# Mutating a minibinder against a putative acyl-CoA thioester hydrolase

The target was a putative acyl-CoA thioester hydrolase from Burkholderiales, possibly a single domain of the protein.

Target sequence: MTNHDTALELTDIVFPEHANHYGTLFGGNALLLMSKAAFLAARTFAGSDVVMARCGDARFLAPVPVGSVLRLRAWVSRVGRSSLTVRVDGTAQQPGREPRPVLESLFEMVAVDGKGRPARIPGADTHRASDENTESNAKEPA

Starting binder, 71 residues: SLSREELFELLEELFEEYVERKNKKRIENGKPPYSERDVEIVRDATLNWFKEVEEKEDAEKFVELMKKLKQ

Structure prediction before any mutation:
Amino acid sequence: MTNHDTALELTDIVFPEHANHYGTLFGGNALLLMSKAAFLAARTFAGSDVVMARCGDARFLAPVPVGSVLRLRAWVSRVGRSSLTVRVDGTAQQPGREPRPVLESLFEMVAVDGKGRPARIPGADTHRASDENTESNAKEPA
Amino acid sequence: SLSREELFELLEELFEEYVERKNKKRIENGKPPYSERDVEIVRDATLNWFKEVEEKEDAEKFVELMKKLKQ
Repeated sequence: MTNHDTALELTDIVFPEHANHYGTLFGGNALLLMSKAAFLAARTFAGSDVVMARCGDARFLAPVPVGSVLRLRAWVSRVGRSSLTVRVDGTAQQPGREPRPVLESLFEMVAVDGKGRPARIPGADTHRASDENTESNAKEPA
Repeated sequence: SLSREELFELLEELFEEYVERKNKKRIENGKPPYSERDVEIVRDATLNWFKEVEEKEDAEKFVELMKKLKQ
């Protein structure tokens, strides 16, 4: 498990174009922002291009009004030979109010080479995820 | 440390830089820049909230949050 000091952080402001007619961030756009954070965290970690293989359980914990500053944190929680699990959480803050958790999700990413084929993540050949008290994860993409 | 007036000016600069960066990325991706109306709505929400912050420490915290927009 990596801790938050290796996390990628993104900060954005919620614009009306991305909100529903109640003036809060639309869930689809929230998911897009989380996937961007996960992509960047995975690419940085792997040192290569990545593609998303799965989007996990997305949780929308509270409304995010237009004008809020949204902070997303993304970090790698599991490393396979060519695959990564990236956790994302998000907090939102309006001026003069306390920051609050608003978003959580998981993404499965695959490192790829210049031809789009699964590529080995540097340092992943130590079998760090396969032989301990967990079953080998067969999330290797085809 | 910065005065409140200097913090407000820095906030304005950070917001304008953020909008320029977002618009550049949008254009690169084949999207139009944010409309002037949408930018003004967000500017008003952000800057007017700053004017309502009475404690200088809270104003400083808000500016620090806005600095993260450079990423």

The site on the target ran from a strand carrying Thr11, Asp12 and Ile13, through Phe15, into a helix bearing Pro16, Glu17 and His18. It also took in strand residues Val69, Arg71 and Gln93 and the loop around Pro95. All three binder helices contacted it.

Every structure and binding effect described here came from prediction, and none was measured. Each candidate was made from the best design so far, called the parent sequence, and compared with it.

## Candidate 1: Y18L/L65W

Binder Tyr18 lay against target Asp12, Ile13 and Phe15, hydrogen-bonding to Asp12 and the Ile13 backbone. Binder Leu65 rested on target Val69, Arg71 and Gln93. For Y18L/L65W, the model expected binding to fall.

Trp65 kept the leucine's partners and added a hydrogen bond to target Gln93, but Leu18 reached only target Ile13. Losing the tyrosine's ring and hydroxyl probably outweighed the new bond.

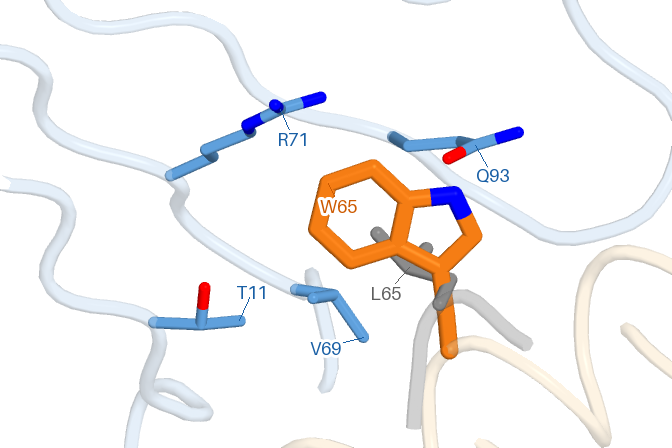
L65W beside target Thr11, Val69, Arg71 and Gln93, with the old side chain gray, the new one orange and target residues blue. These views use one predicted model apiece and draw its polar contacts as dashes; a bond that most other predictions lack is treated as absent in the text.

## Candidate 2: Y18F/W49I/K68W

This candidate removed the hydroxyl of binder Tyr18 and replaced Trp49, which touched target Gln94 and Pro95, and Lys68, which touched target Thr11 and Arg71. The variant was expected to bind far more weakly than the parent sequence.

It could not be placed reliably on the target. The missing hydroxyl was a plausible cause, but the other mutations could have contributed.

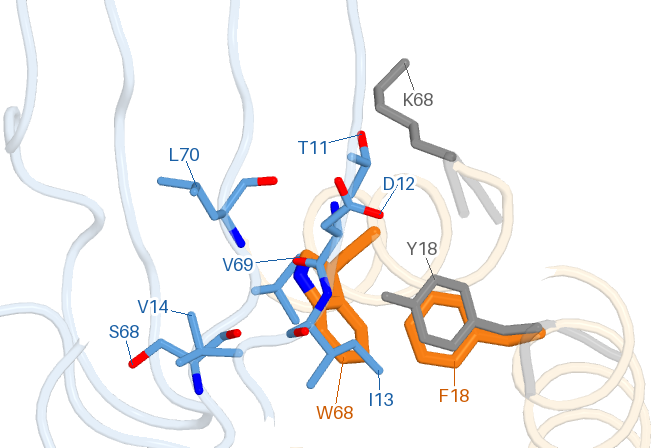
K68W and Y18F, laid onto the parent sequence's pose, near target Thr11, Asp12, Ile13 and Val69.

## Candidate 3: E16D/K68Q/Q71N

In the binder, Glu16 had no stable target contact, Lys68 held its positive charge near target Arg71, and Gln71 grazed target Glu9. The modelled complex was likely about as tight as that of the parent sequence, which was retained.

Gln68 replaced the like-charge pairing with a hydrogen bond to target Arg71 but no longer leaned on target Thr11. These effects may have cancelled.

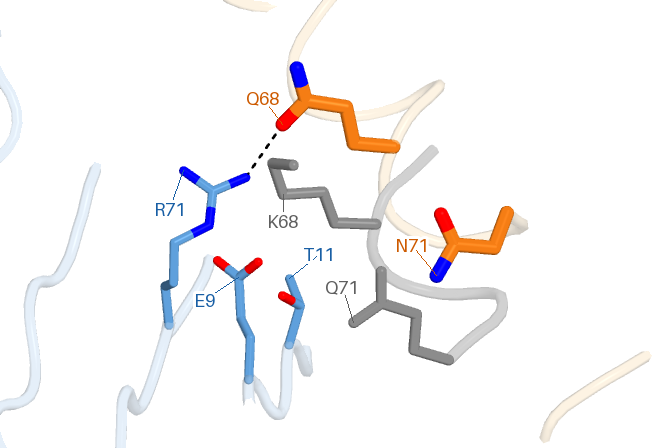
K68Q and Q71N with target Glu9, Thr11 and Arg71.

## Candidate 4: Y34T/V42F/F62Y

Binder Tyr34 covered target Phe15, Glu17 and His18; binder Val42 met target Ile13 and Phe15; and binder Phe62 met target Val69 and Pro95. The predicted verdict on Y34T/V42F/F62Y was a large loss.

No dependable binding arrangement emerged. A phenylalanine at position 42 may have crowded the interface, although its effect was not isolated.

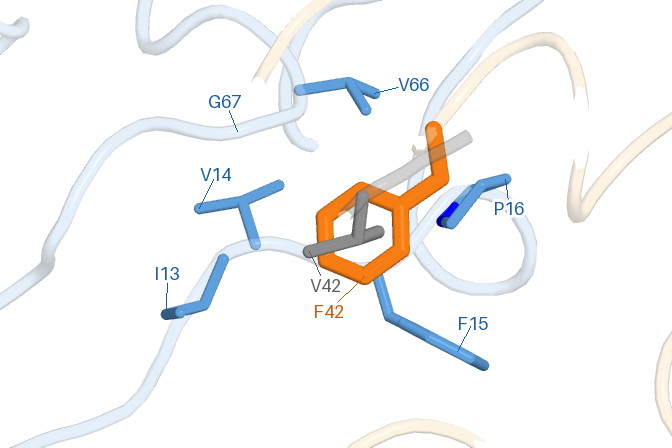
V42F among target Ile13, Phe15, Pro16 and Val66.

## Candidate 5: K68R/L69V

On the binder's third helix, Lys68 contacted target Thr11 and Arg71, while Leu69 lay along target Thr11, Asp12 and Ile13. Relative to the parent sequence, K68R/L69V did not appreciably alter the predicted association.

Arg68 stayed near the like charge of target Arg71 without the lysine's packing, and Val69 retained target Thr11 and Ile13. A smaller branched side chain apparently sufficed at 69, but neither mutation was kept.

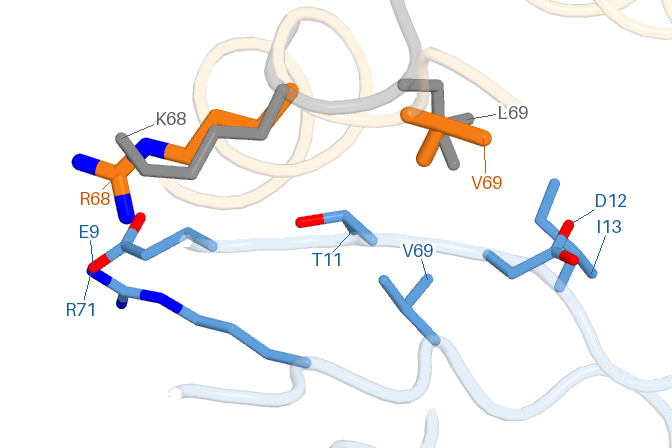
L69V and K68R facing target Thr11, Asp12, Ile13 and Arg71.

## Candidate 6: K22N/Y34I/K68A

Binder Lys22 formed a salt bridge with target Asp12. It was replaced along with Tyr34, over target Phe15, Glu17 and His18, and Lys68, beside target Thr11 and Arg71. The model expected binding to hold.

The salt bridge disappeared, Ile34 kept only target Phe15, and Ala68 kept only target Thr11. Relief of charge repulsion may have compensated, together with new contacts such as a hydrogen bond from binder Asp38 to the target Glu17 backbone. The parent sequence stood.

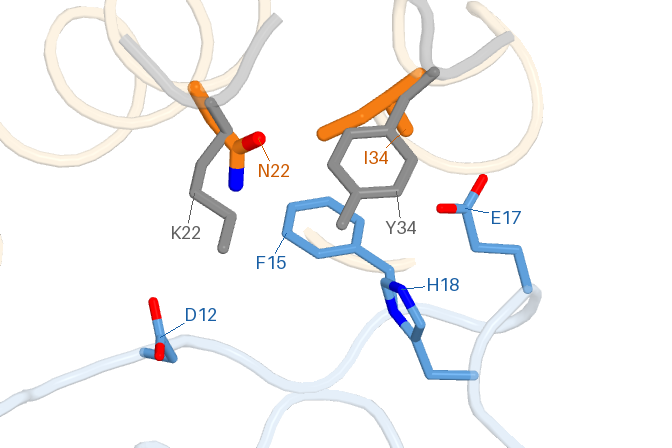
Y34I and K22N with target Asp12, Phe15, Glu17 and His18.

## Candidate 7: R26L/L69F/Q71M

In the binder, Arg26 formed a salt bridge with target Glu17, Leu69 lay along target Thr11 to Ile13, and Gln71 brushed target Glu9. The variant was expected to bind more weakly than the parent sequence.

Phe69 added a contact with target Val69, but Leu26 and Met71 found no lasting partners, and binder Lys68 left target Thr11. The lost salt bridge was a likely contributor, possibly alongside the extra bulk at 69.

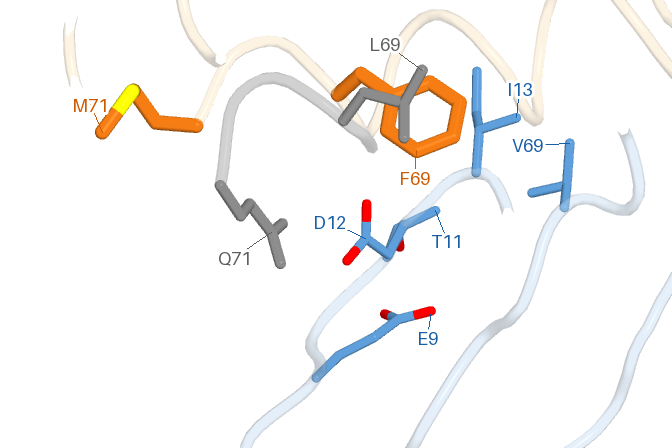
L69F and Q71M near target Glu9, Thr11, Ile13 and Val69.

## Candidate 8: D38K/L69M

Binder Asp38 sat against target Pro16, close to the similarly charged target Glu17. Its charge was reversed, while binder Leu69, on target Thr11 to Ile13, became methionine. The modelled complex was likely much looser than with the parent sequence.

The binder's placement became uncertain. Lysine near a glutamate had looked favorable on charge alone, and there were no reliable contacts to explain the result.

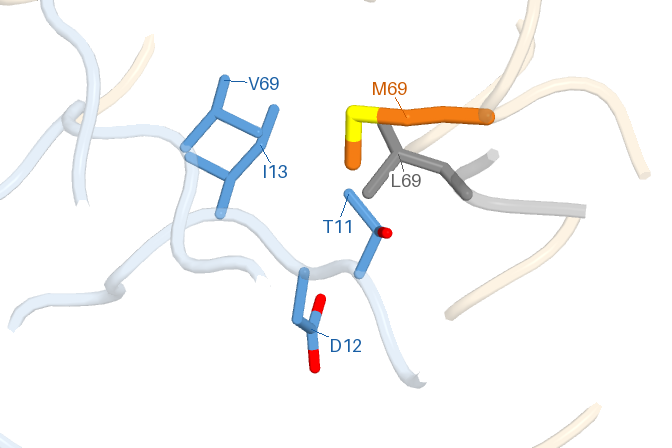
L69M beside target Thr11, Asp12, Ile13 and Val69.

## Candidate 9: F15Y/Y18R

Binder Phe15 touched target Ile13, and binder Tyr18 both packed and hydrogen-bonded along the same strand. For F15Y/Y18R, the computed verdict was a loss.

Tyr15 preserved its contact. Arg18 formed a salt bridge with target Asp12 and a hydrogen bond to the target Thr11 backbone, but gave up the ring's packing. Polar bonds alone seemed unable to replace the tyrosine.

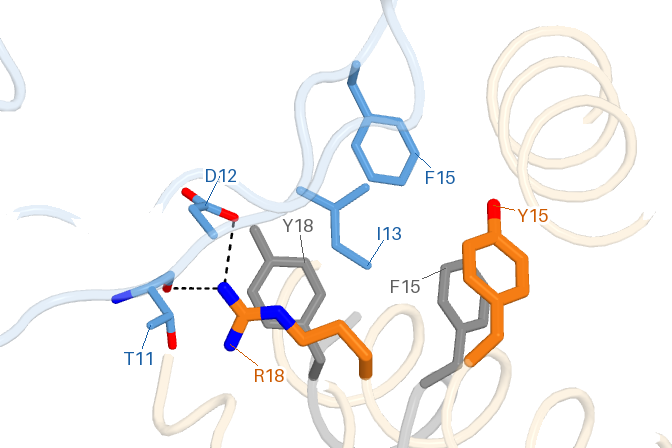
Y18R and F15Y with target Thr11, Asp12, Ile13 and Phe15.

## Candidate 10: Y18V/V19W/M66Y

Binder Tyr18, spanning target Asp12, Ile13 and Phe15, was mutated together with Val19, which skimmed target Phe15, and Met66, which contacted target Ile13. Relative to the parent sequence, these mutations greatly weakened the predicted association.

The model found no trustworthy pose. Valine could supply neither the tyrosine's reach nor its hydrogen bonds, and the added aromatic bulk may have compounded that.

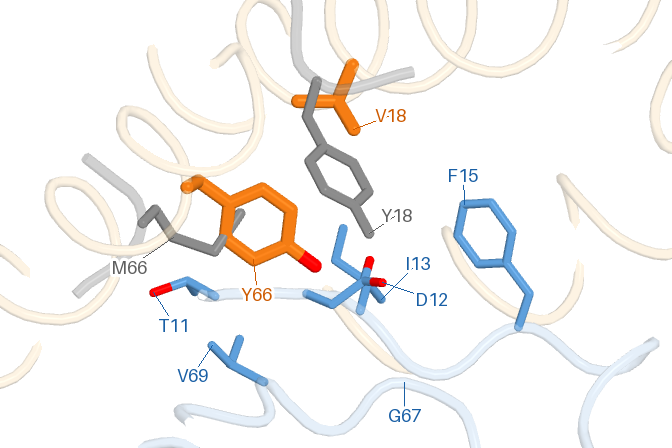
Y18V and M66Y near target Asp12, Ile13, Phe15 and Val69.

## Candidate 11: E52K/V53I

Neither Glu52, in the binder's second helix, nor Val53, in the following loop, had a stable target contact. For E52K/V53I, the model expected binding to rise.

Ile53 reached target Pro95 and Gly96, while Lys52 remained unengaged. Isoleucine's extra carbon probably extended the nonpolar interface, though a contribution from the charge reversal could not be excluded. This candidate became the parent sequence.

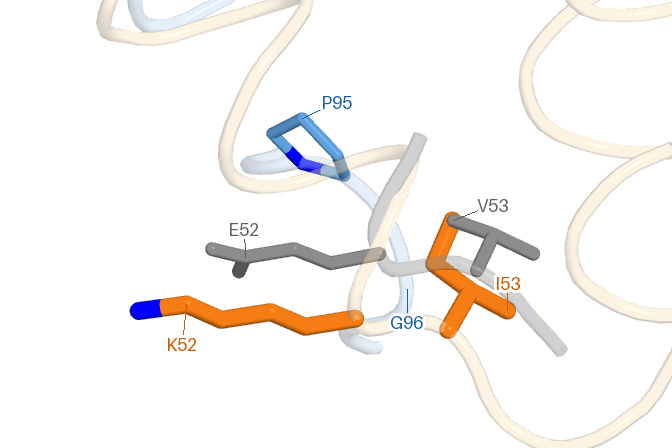
V53I and E52K beside target Pro95 and Gly96.

## Candidate 12: T46E/L65S

Binder Thr46 lightly touched target Gly67 and Pro95, and binder Leu65 rested on target Val69, Arg71 and Gln93. The variant was expected to bind far more weakly than the new parent sequence.

Ser65 held none of those contacts, Glu46 made only glancing ones, and binder Lys68 lost its packing against target Thr11 and Arg71. Removing the leucine probably loosened the third helix, and a charge near target Ile13 may have added a desolvation cost.

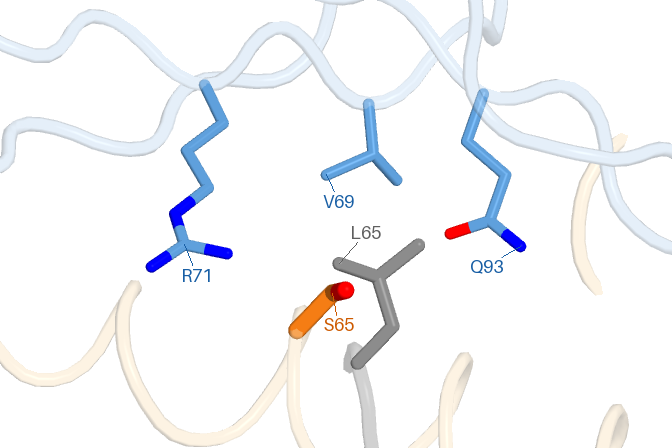
L65S opposite target Val69, Arg71 and Gln93.

## Candidate 13: K68Q/Q71N

Binder Lys68 still lay against target Thr11 and Arg71, while binder Gln71 now hydrogen-bonded to the target Thr11 backbone. With K68Q/Q71N, the modelled complex was likely looser than with the parent sequence.

Gln68 hydrogen-bonded to target Arg71, but Asn71 lost the backbone bond and binder Leu65 slipped off target Arg71. Those losses might explain the difference from candidate 3, where the same mutations, accompanied by E16D, had appeared neutral.

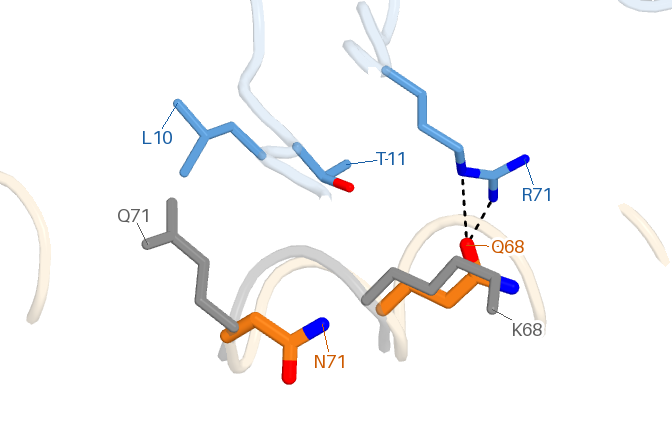
K68Q and Q71N with target Leu10, Thr11 and Arg71.

## Candidate 14: A45I/W49S/Q71N

Binder Ala45 only just reached target Val66, Gly67 and Pro95. Binder Trp49 lay on target Pro95 and hydrogen-bonded to its backbone, and binder Gln71 bonded to the target Thr11 backbone. The predicted verdict was a gain.

Ile45 settled against target Val66, and Ser49 still touched target Pro95. Both backbone bonds were lost, as was binder Met66's contact with target Ile13. The new hydrophobic pairing plausibly outweighed these losses, though it was never tested alone. All three mutations were carried forward.

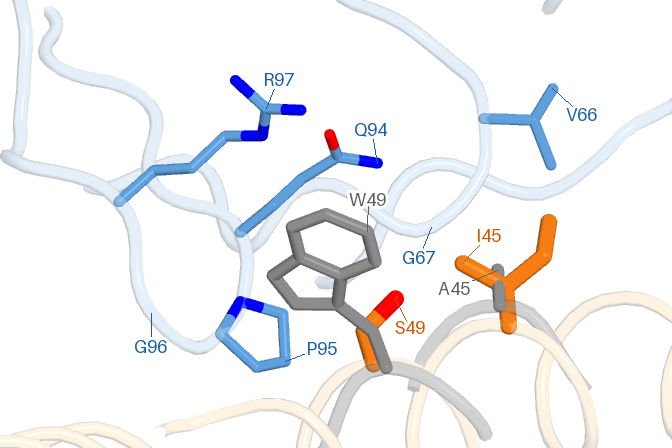
W49S and A45I near target Val66, Gly67, Gln94 and Pro95.

## Candidate 15: K25S/T46I

Binder Lys25 had no lasting partner on the target, and binder Thr46 grazed target Gly67 and Pro95. Relative to the parent sequence, K25S/T46I strengthened the predicted association.

Ile46 packed against target Ile13, whereas Ser25 stayed unengaged. A nonpolar side chain seemed to suit this spot, where glutamate had made only marginal contacts in candidate 12, although K25S could also have mattered. Both mutations entered the parent sequence.

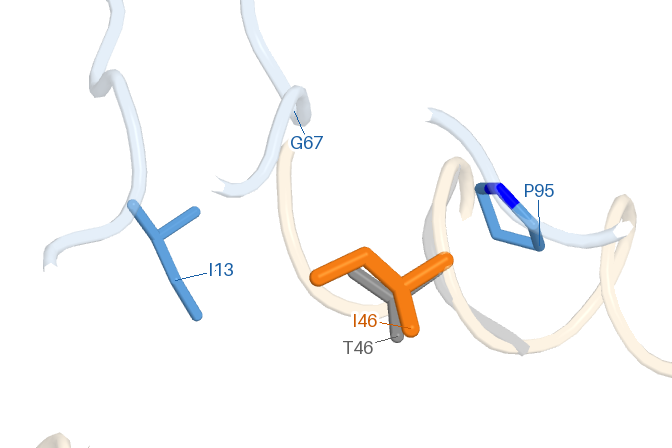
T46I with target Ile13, Gly67 and Pro95.

## Candidate 16: R26K/K68H

Binder Arg26 paired with target Glu17, and binder Lys68 leaned on target Thr11 and Arg71. For R26K/K68H, the model expected binding to hold.

Lys26 preserved the salt bridge, suggesting that either positive residue served. His68 kept the packing without the like-charge pairing, so that repulsion was probably a minor cost. The parent sequence was unchanged.

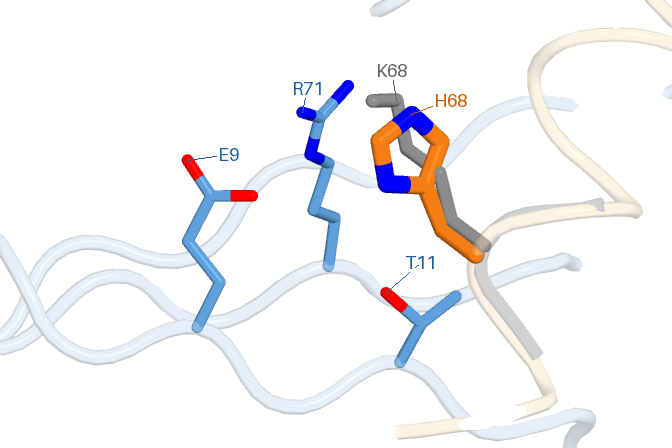
K68H beside target Glu9, Thr11 and Arg71.

## Candidate 17: S35D/V42A/N71Q

Binder Val42 now contacted target Phe15 and Pro16, while binder Ser35 and Asn71 had no stable partners. The variant was expected to bind about as tightly as the parent sequence, and it was not adopted.

Ala42 kept only target Phe15, and neither Asp35 nor Gln71 engaged. Binder Asp38 gained a hydrogen bond to the target Glu17 backbone and binder Ile46 reached target Gly67, perhaps offsetting the smaller side chain.

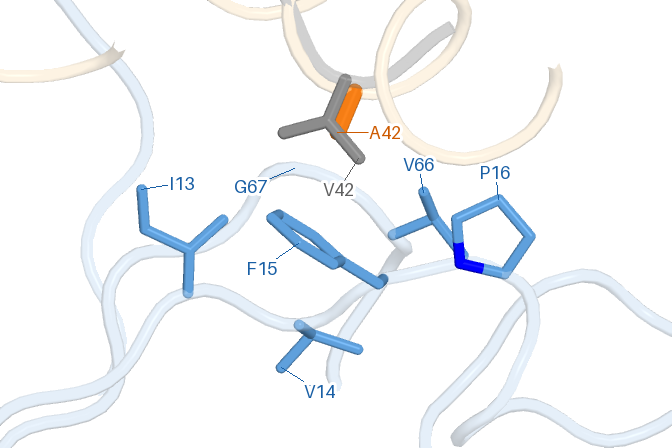
V42A among target Ile13, Phe15, Pro16 and Gly67.

## Candidate 18: V19W/L65Q

Binder Val19 brushed target Phe15, and binder Leu65 spanned target Val69, Arg71 and Gln93. The modelled complex bearing V19W/L65Q was likely much looser than with the parent sequence.

Trp19 made no steady contact, Gln65 kept only target Gln93, and binder Lys68 again lost its packing. The resemblance to candidate 12 suggested that a polar residue at 65 unsettled the third helix, though the tryptophan may have shared responsibility.

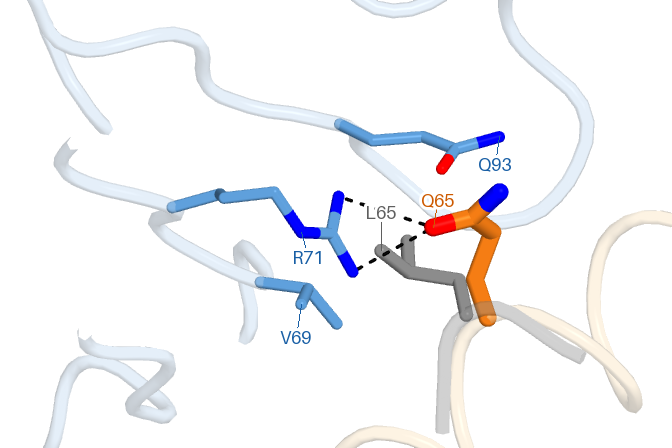
L65Q facing target Val69, Arg71 and Gln93.

## The resulting design

Candidate 15 was the best overall. It carried K25S/A45I/T46I/W49S/E52K/V53I/Q71N and was predicted to bind far better than the starting design.

Final sequence: SLSREELFELLEELFEEYVERKNKSRIENGKPPYSERDVEIVRDIILNSFKKIEEKEDAEKFVELMKKLKN

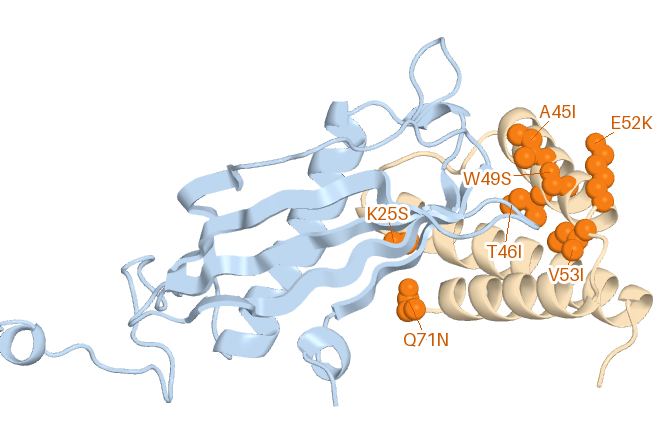
The final complex, with the target pale blue, the binder pale orange and side chains that differ from the start as orange spheres.

## What the predictions favored

The predictions favored keeping binder Tyr18, whose ring and hydroxyl both engaged the target strand at Asp12 and Ile13, and binder Leu65, which covered target Val69, Arg71 and Gln93. Every candidate that replaced either fared worse, although each also carried other mutations.

Each predicted gain included an isoleucine where a smaller binder residue had made little or no contact: position 45 against target Val66, 46 against target Ile13, and 53 against target Pro95 and Gly96. Around these, the best design kept packing from binder Phe15, Tyr34, Ile41 and Phe62. The predictions accepted arginine or lysine at binder position 26, valine or alanine at 42, and leucine or valine at 69. Position 68 tolerated several side chains, and the binder's Lys22 salt bridge and the rings at 34 and 49 appeared dispensable in some combinations.

The predictions disfavored serine or glutamine at binder position 65. Less certainly, because the mutations came in groups, they disfavored bulky aromatics at 19 or 42, loss of the positive charge at 26, lysine at 38 and glutamate at 46.